The target was DnaJ homologue subfamily C GRV2/DNAJC13 N-terminal domain-containing protein, from Clupeocephala.

Target sequence: FVRLLFHSLQGLFSENKEKLINNAILALLSQDTELPALNTELESHFQAIRRLVASKAGFQAFTQLPKFREKLGVKTVKALKRNNNGVTHAAIDMLCALMCVSHLSMEMSTYLNPW

Starting nanobody, numbered sequentially along the chain: QVQLVESGGGLVQAGGSLRLSCAASGITFSILFMGWYRQAPGKERELVAGIIESLGFIYYADSVKGRFTISRDNAKNTVYLQMNSLKPEDTAVYYCAAIDASRNSRLYWGQGTQVTVSS

The two are predicted to dock like this:
């Protein structure tokens, strides 16, 4: 089920509908019950987050999530504990994307606020 | 390439304290993560404490919460692990680990430093 959701999110990205993308990814990230058991699904989870934060609208929506830093921190530590190269690289790519957009957002912080 | 140099290990009595240091050199980009792992004989290596810079997030393993404190000196690219109220079960080789933001996105490891807690 989660794998089908990730595939749907990838299709939405190709259509460039920012509001739909943001809502779908926010719903995905609000699922705090469990991370995917399969490493390939966890990779796709981080890839979805990476794509969300790579857009201006996605980054803004993401940073307004309650406790987003804590949620990502927990997910990243769980990824590192998996000792799986694919999962680890996906988590690192997500952090790199977030840092790049965060640097740009810091220059605009007076207008956007949460970063 | 990033190189990690640990210091501060040694022998200490139970209830005592030690402070580990890890200096990173060869930084080409920002450090995304710095942390400490430990490995006791016959056990798997475990993450003890870590800092994820871009998130402002600090992690501690349950076994060390309230006793260990991780901190960082950004100017020196150095992370510290203050270990208080040490127990014999904290005896292990402690490894510094780091992830830099380079395109090679690697987890780098130090050579490790022995911490021995006697009863």
């Amino acid at each position: 089920f989660v794998r089908l959701l990730f595939h749907s999110l990838q299709g939405l990205f190709s259509e460039n509908k920012e509001k739909l993308i943001n809502n779908a990814i926010l719903a995905l990230l609000s699922q705090d019950t469990e991370l995917p058991a399969l490493n390939t699904e966890l990779e796709s989870h981080f890839q979805a987050i990476r794509r969300l934060v790579a857009s201006k609208a996605g980054f803004q929506a993401f940073t307004q999530l309650p406790k987003f830093r804590e949620k990502l921190g927990v997910k990243t530590v769980k990824a590192l504990k998996r000792n799986n190269n694919g999962v680890t690289h996906a988590a690192i790519d997500m952090l790199c994307a977030l840092m790049c957009v965060s640097h740009l957002s810091m220059e605009m912080s007076t207008y956007l606020n949460p970063w | 390439q990033v190189q990690l140099v640990e210091s501060g290990g040694g022998l200490v009595q139970a209830g005592g304290s030690l402070r580990l240091s890890c200096a990173a050199s060869g930084i080409t980009f920002s450090i995304l993560f710095m942390g400490w792992y430990r490995q006791a004989p016959g056990k798997e290596r475990e993450l003890v404490a870590g800092i994820i810079e871009s998130l402002g997030f600090i992690y501690y393993a349950d076994s060390v919460k309230g006793r260990f404190t991780i901190s960082r000196d950004n100017a020196k690219n150095t992370v510290y692990l203050q270990m208080n109220s040490l127990k014999p079960e904290d005896t292990a080789v402690y490894y510094c680990a780091a992830i830099d933001a380079s395109r090679n996105s690697r987890l780098y490891w130090g050579q490790g430093t022995q911490v021995t807690v006697s009863s």

All structures and binding outcomes here were predicted, and none was checked by experiment.

## Round 1: F57W

F57, in CDR2 of the starting parent, lay against the target's helical residues E70, G73 and V74. With tryptophan there, predicted affinity fell sharply. No reliable pose emerged. A glycine leaves a shallow patch on a helix, and this one may have fitted a phenyl ring but not the larger indole.

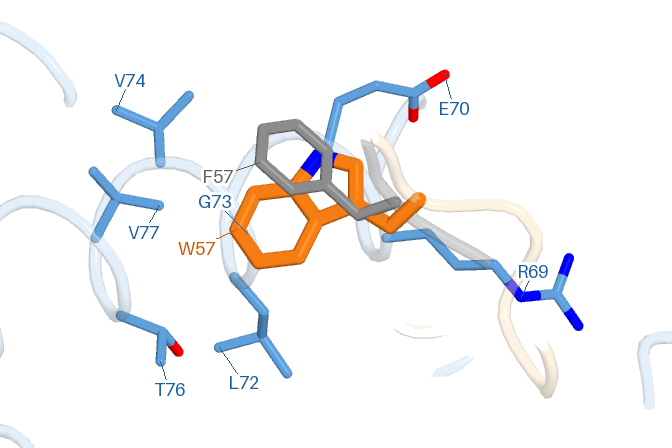
F57W laid onto the parent's pose near target E70, G73 and V74, with the old side chain gray, the new one orange and target residues blue. Throughout, dashed lines are the polar contacts of just the one model drawn; a bond that most other predictions lack is treated as absent in the text.

## Round 2: F57R, A101L, S105L

The F57 swap came with two in CDR3, where A101 grazed target C96 and M99, and S105 touched target I92. Predicted affinity was about unchanged. The binder docked differently, with R57 on target N83, L101 on target L80, and L105 on target R69, L72, G73 and L95. The new leucine contacts may have offset the lost ring.

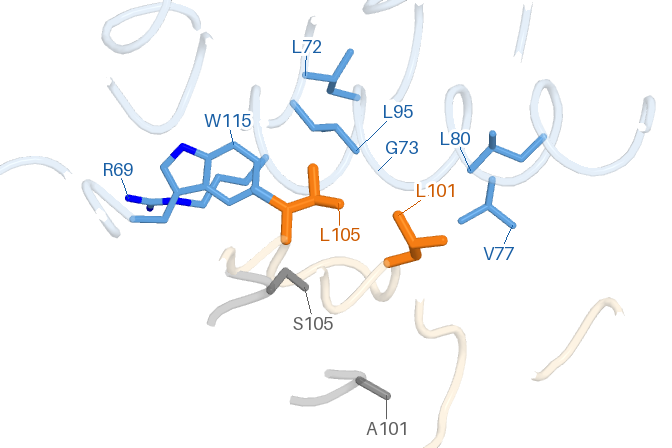
S105L and A101L near target L72, L80 and L95, with the parent laid onto the new pose.

## Round 3: S30R, F57P

S30 in CDR1 touched target M99, and F57 covered the patch around target G73. The pair was predicted to weaken binding greatly. The binder could not be placed with confidence. Proline removed the aromatic ring and may have distorted CDR2, though its effect was not isolated.

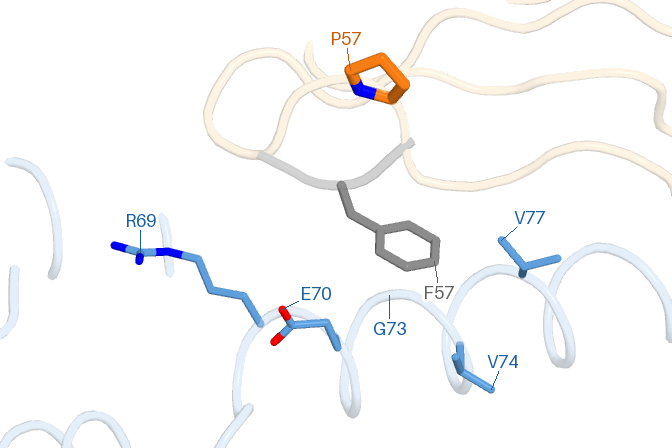
F57P laid onto the parent's pose beside target E70, G73 and V74.

## Round 4: F57H

Histidine replaced the phenyl ring resting on target E70, G73 and V74. Predicted affinity was lower. The pose was uncertain, and the smaller, more polar ring was probably a poorer cover for this patch.

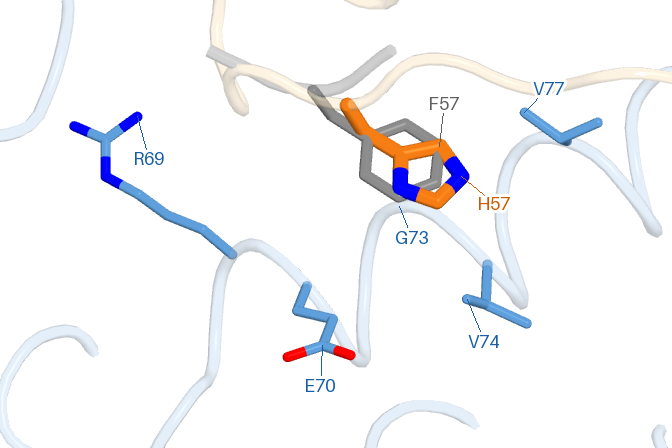
F57H beside target E70, G73 and V74.

## Round 5: Y59S

Y59 in CDR2 leaned on target V77 and K81 and hydrogen-bonded to the lysine. Serine was expected to reduce affinity substantially. No dependable pose remained. Serine kept a hydroxyl but presumably lacked both the reach for that bond and the ring's packing surface.

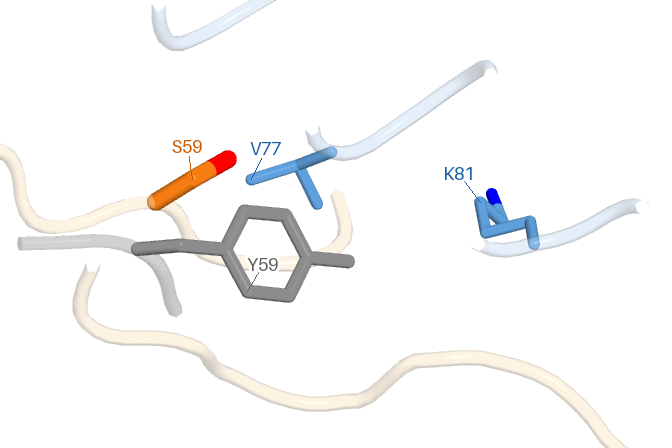
Y59S beside target V77 and K81.

## Round 6: S30H, S54F, F57S

S30 touched target M99, S54 in CDR2 brushed target L95 and M99, and F57 sat over target G73. Predicted affinity fell with the three swaps. Without a trustworthy pose, the cause was unclear, although losing the F57 ring was a plausible contributor.

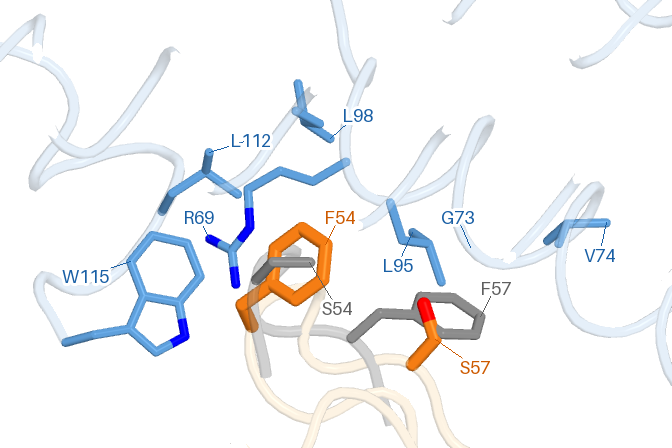
S54F and F57S near target G73, V74, L95 and L98.

## Round 7: I52V, L55Y, F57W

In CDR2, I52 contacted target T76 and L95, L55 contacted target L72 and L95, and F57 lay over target G73. Predicted affinity was far lower after these swaps. No convincing pose was found. F57W alone had produced a large drop, so little could be learned about the other two.

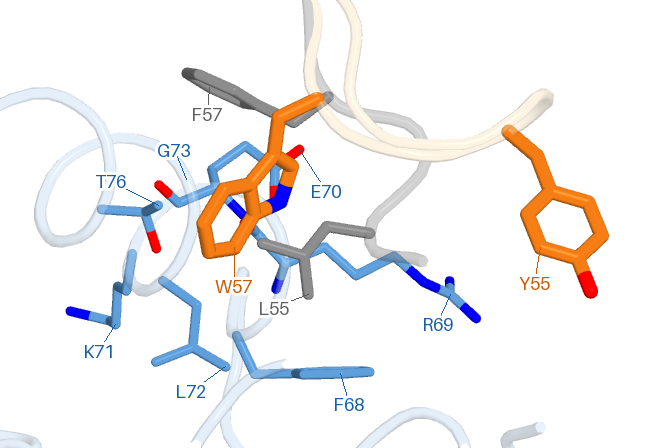
F57W and L55Y laid onto the parent's pose near target R69, L72 and G73.

## Round 8: A101I

A101 in CDR3 made only glancing contact with target C96 and M99. Isoleucine was predicted to weaken binding. The docking became uncertain, perhaps because a bulky, beta-branched side chain crowded this edge or altered the loop.

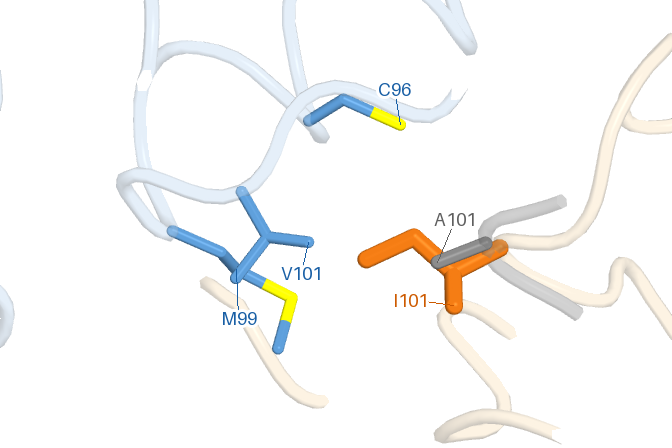
A101I near target C96, M99 and V101.

## Round 9: S30P, S105R

S30 in CDR1 rested on target M99, and S105 in CDR3 on target I92. Predicted affinity rose, and this variant became the parent.

P30 kept the M99 contact. R105 stretched along target H89, I92 and C96 and formed a salt bridge with target D93, while binder L55 gained contact with target R69. Arginine's long stem and charged tip seemed well matched to a nonpolar surface beside an acid. Proline may also have stiffened CDR1, so neither swap could take sole credit.

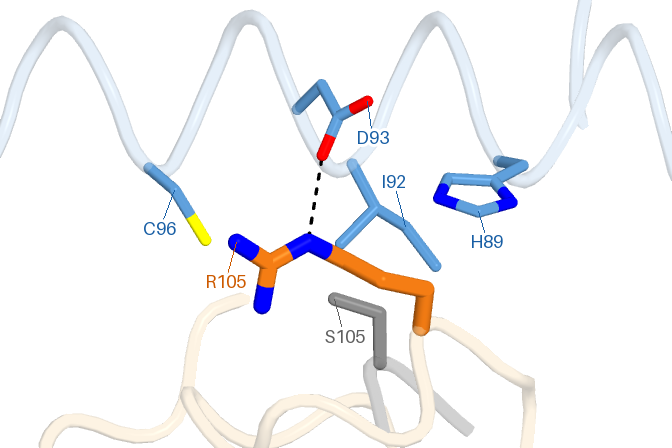
S105R beside target H89, I92, D93 and C96.

## Round 10: P30G, F33N, Y59N

In CDR1, P30 touched target M99 and F33 touched target L80, while Y59 in CDR2 engaged target V77 and K81. Predicted affinity fell steeply. The model gave no reliable pose. Stripping two aromatic rings from nonpolar partners probably hurt, and glycine may have loosened the loop.

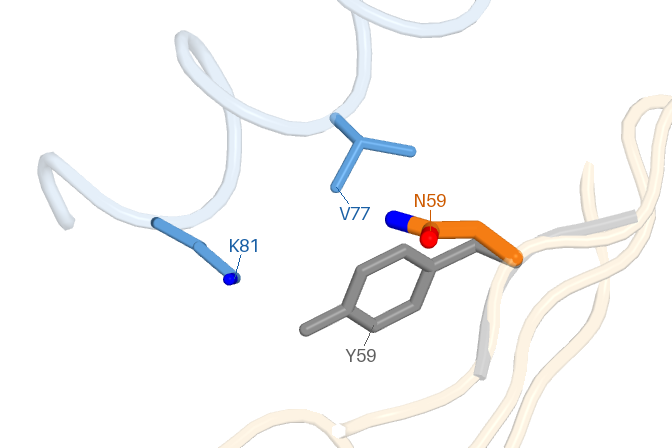
Y59N laid onto the parent's pose near target V77 and K81.

## Round 11: F29Y

F29 in CDR1 had no lasting contact with the target. Tyrosine left predicted affinity essentially level, and the parent was kept. Y29 found no steady partner either, which probably explained why the added hydroxyl mattered little.

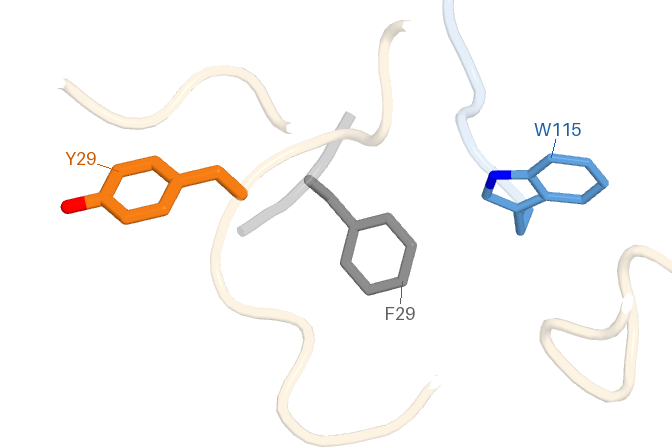
F29Y shown with target W115.

## Round 12: E53S, G56E, N104R

E53 in CDR2 lay against target W115, whereas G56 in CDR2 and N104 in CDR3 had no consistent target contacts. The set was expected to enhance affinity, and all three swaps were carried forward.

S53 still touched W115. E56 formed a salt bridge with target R69 and contacted target P114, while R104 stayed unengaged. A small, neutral residue at 53 may have accommodated the target's tryptophan better, and the new charge pair may have helped, but their effects were not separated.

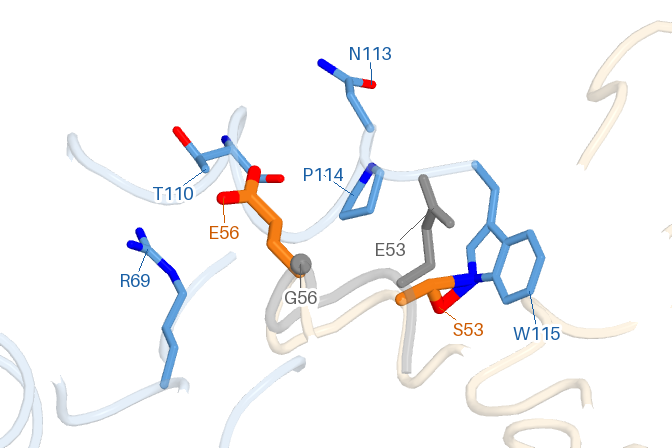
E53S and G56E near target R69, P114 and W115.

## Round 13: I51L, L55M

In the parent's CDR2, I51 touched target W115, and L55 sat against target L72 and L95. The swaps were predicted to weaken binding severely.

L51 lost its target contact, and M55 met target L72, M94 and L98. Binder V79 picked up target W115, but R105 lost target C96. Both swaps preserved hydrophobicity, suggesting that exact shape mattered at one or both positions.

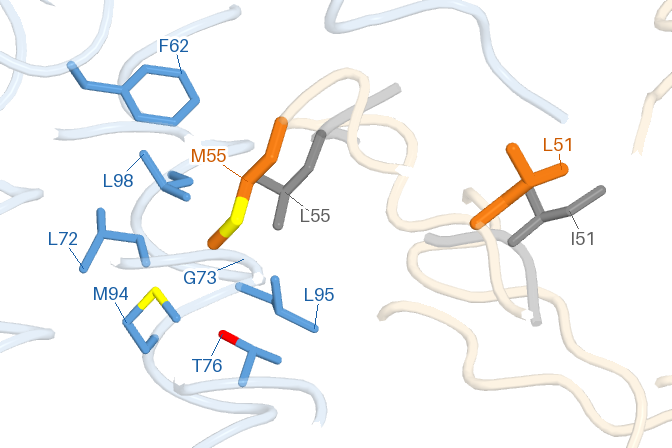
L55M and I51L with target L72, M94, L95 and L98.

## Round 14: E56D

E56 paired with target R69 and rested on target P114. With aspartate, predicted affinity held about steady, so the parent stayed. The shorter D56 only skimmed R69, which suggested that the salt bridge contributed little.

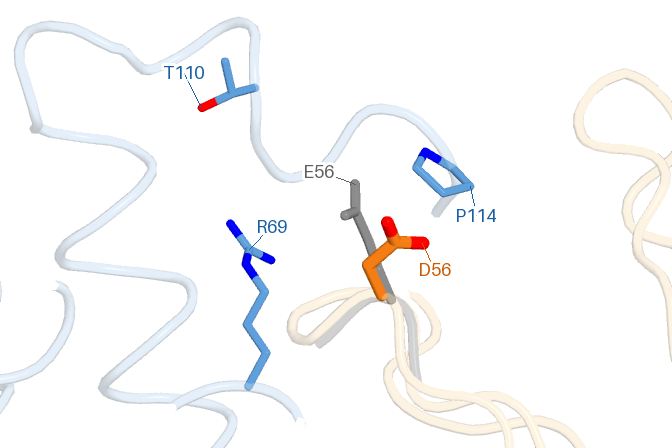
E56D near target R69, T110 and P114.

## Round 15: L55A

L55 lay against two target leucines, L72 and L95. Predicted affinity was much lower with alanine. A55 made no stable contact and the pose shifted, taking F57 off target E70 and V74, and framework R72 off target W115. The leucine appeared to hold the surrounding interface in position.

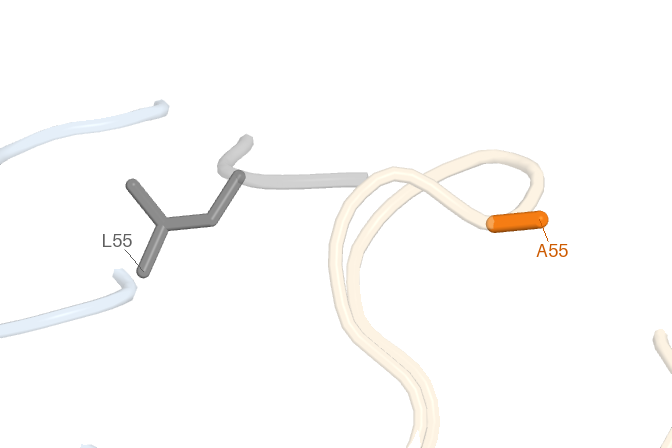
L55A with the parent laid onto the new pose, and no target residue near enough to draw.

## Round 16: I52L, S53E, F57L

I52 touched target G73, T76 and L95, S53 touched target W115, and F57 covered target E70, G73 and V74. Together the swaps were expected to reduce affinity greatly. No credible pose was obtained. Altered branching at 52, the restored charge at 53 and the missing ring could each have contributed.

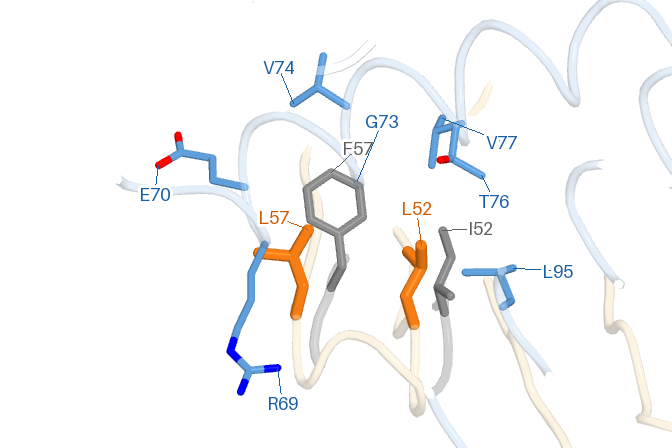
F57L and I52L near target G73, V74, T76 and L95.

## Round 17: F57L

The leucine swap was made alone, at the ring lying over target G73. Predicted affinity fell markedly. The binder had no well-defined placement. Hydrophobicity was apparently insufficient, perhaps because a branched side chain could not lie flat on the helix.

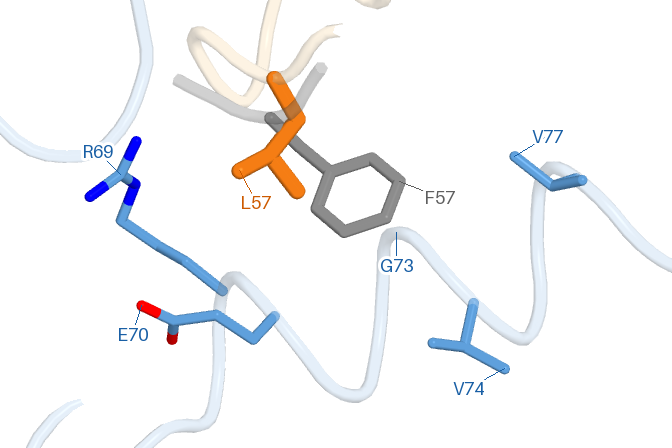
F57L beside target E70, G73 and V74.

## Round 18: S54I

S54 in CDR2 only brushed target L95, Y111 and P114. Isoleucine was predicted to strengthen binding and was kept. I54 settled against target L98, M99 and L112, although binder L32 lost its contact with M99. The larger nonpolar side chain probably filled a hydrophobic hollow that serine had left open.

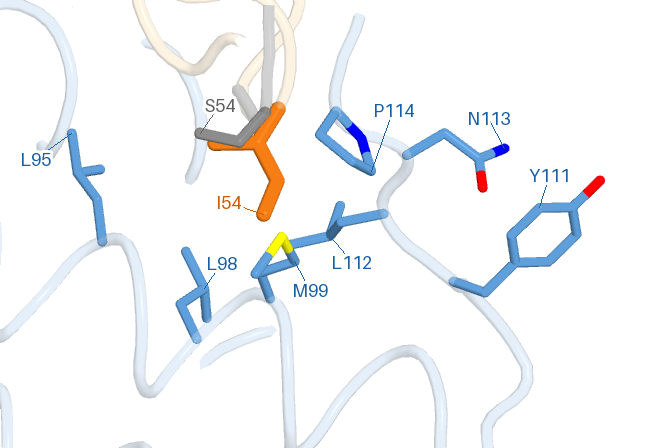
S54I among target L98, M99 and L112.

## The resulting design

The best design came from round 18 and carried S30P, E53S, S54I, G56E, N104R and S105R. Its modelled interface was confident, and its predicted affinity was far higher than the starting nanobody's.

Final sequence: QVQLVESGGGLVQAGGSLRLSCAASGITFPILFMGWYRQAPGKERELVAGIISILEFIYYADSVKGRFTISRDNAKNTVYLQMNSLKPEDTAVYYCAAIDASRRRRLYWGQGTQVTVSS

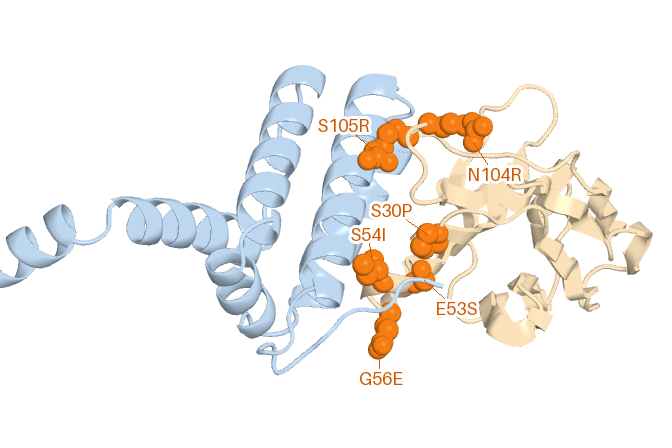
The whole final complex, with the target pale blue, the binder pale orange and side chains that differ from the start as orange spheres.

## What the target wanted

The predictions favored a closely fitted, largely hydrophobic CDR2. That meant phenylalanine at 57 over target G73, leucine at 55 against target L72, tyrosine at 59 reaching target V77 and K81, and isoleucine at 54 against target L98, M99 and L112. In the final model, binder I31, M34, I51, S53, R72 and V79 surrounded target W115, while binder F33 and I99 covered target L80. Arginine at 105, paired with target D93, was favored too, as were proline at 30 and serine at 53, though each arrived with other swaps.

Binder positions 29 and 56 tolerated conservative changes. The predictions argued against shrinking L55 or Y59, placing isoleucine at 101, or reshaping I51 and L55 together. Above all they favored keeping F57: every variant that replaced it had lower predicted affinity, except one that docked differently and only broke even.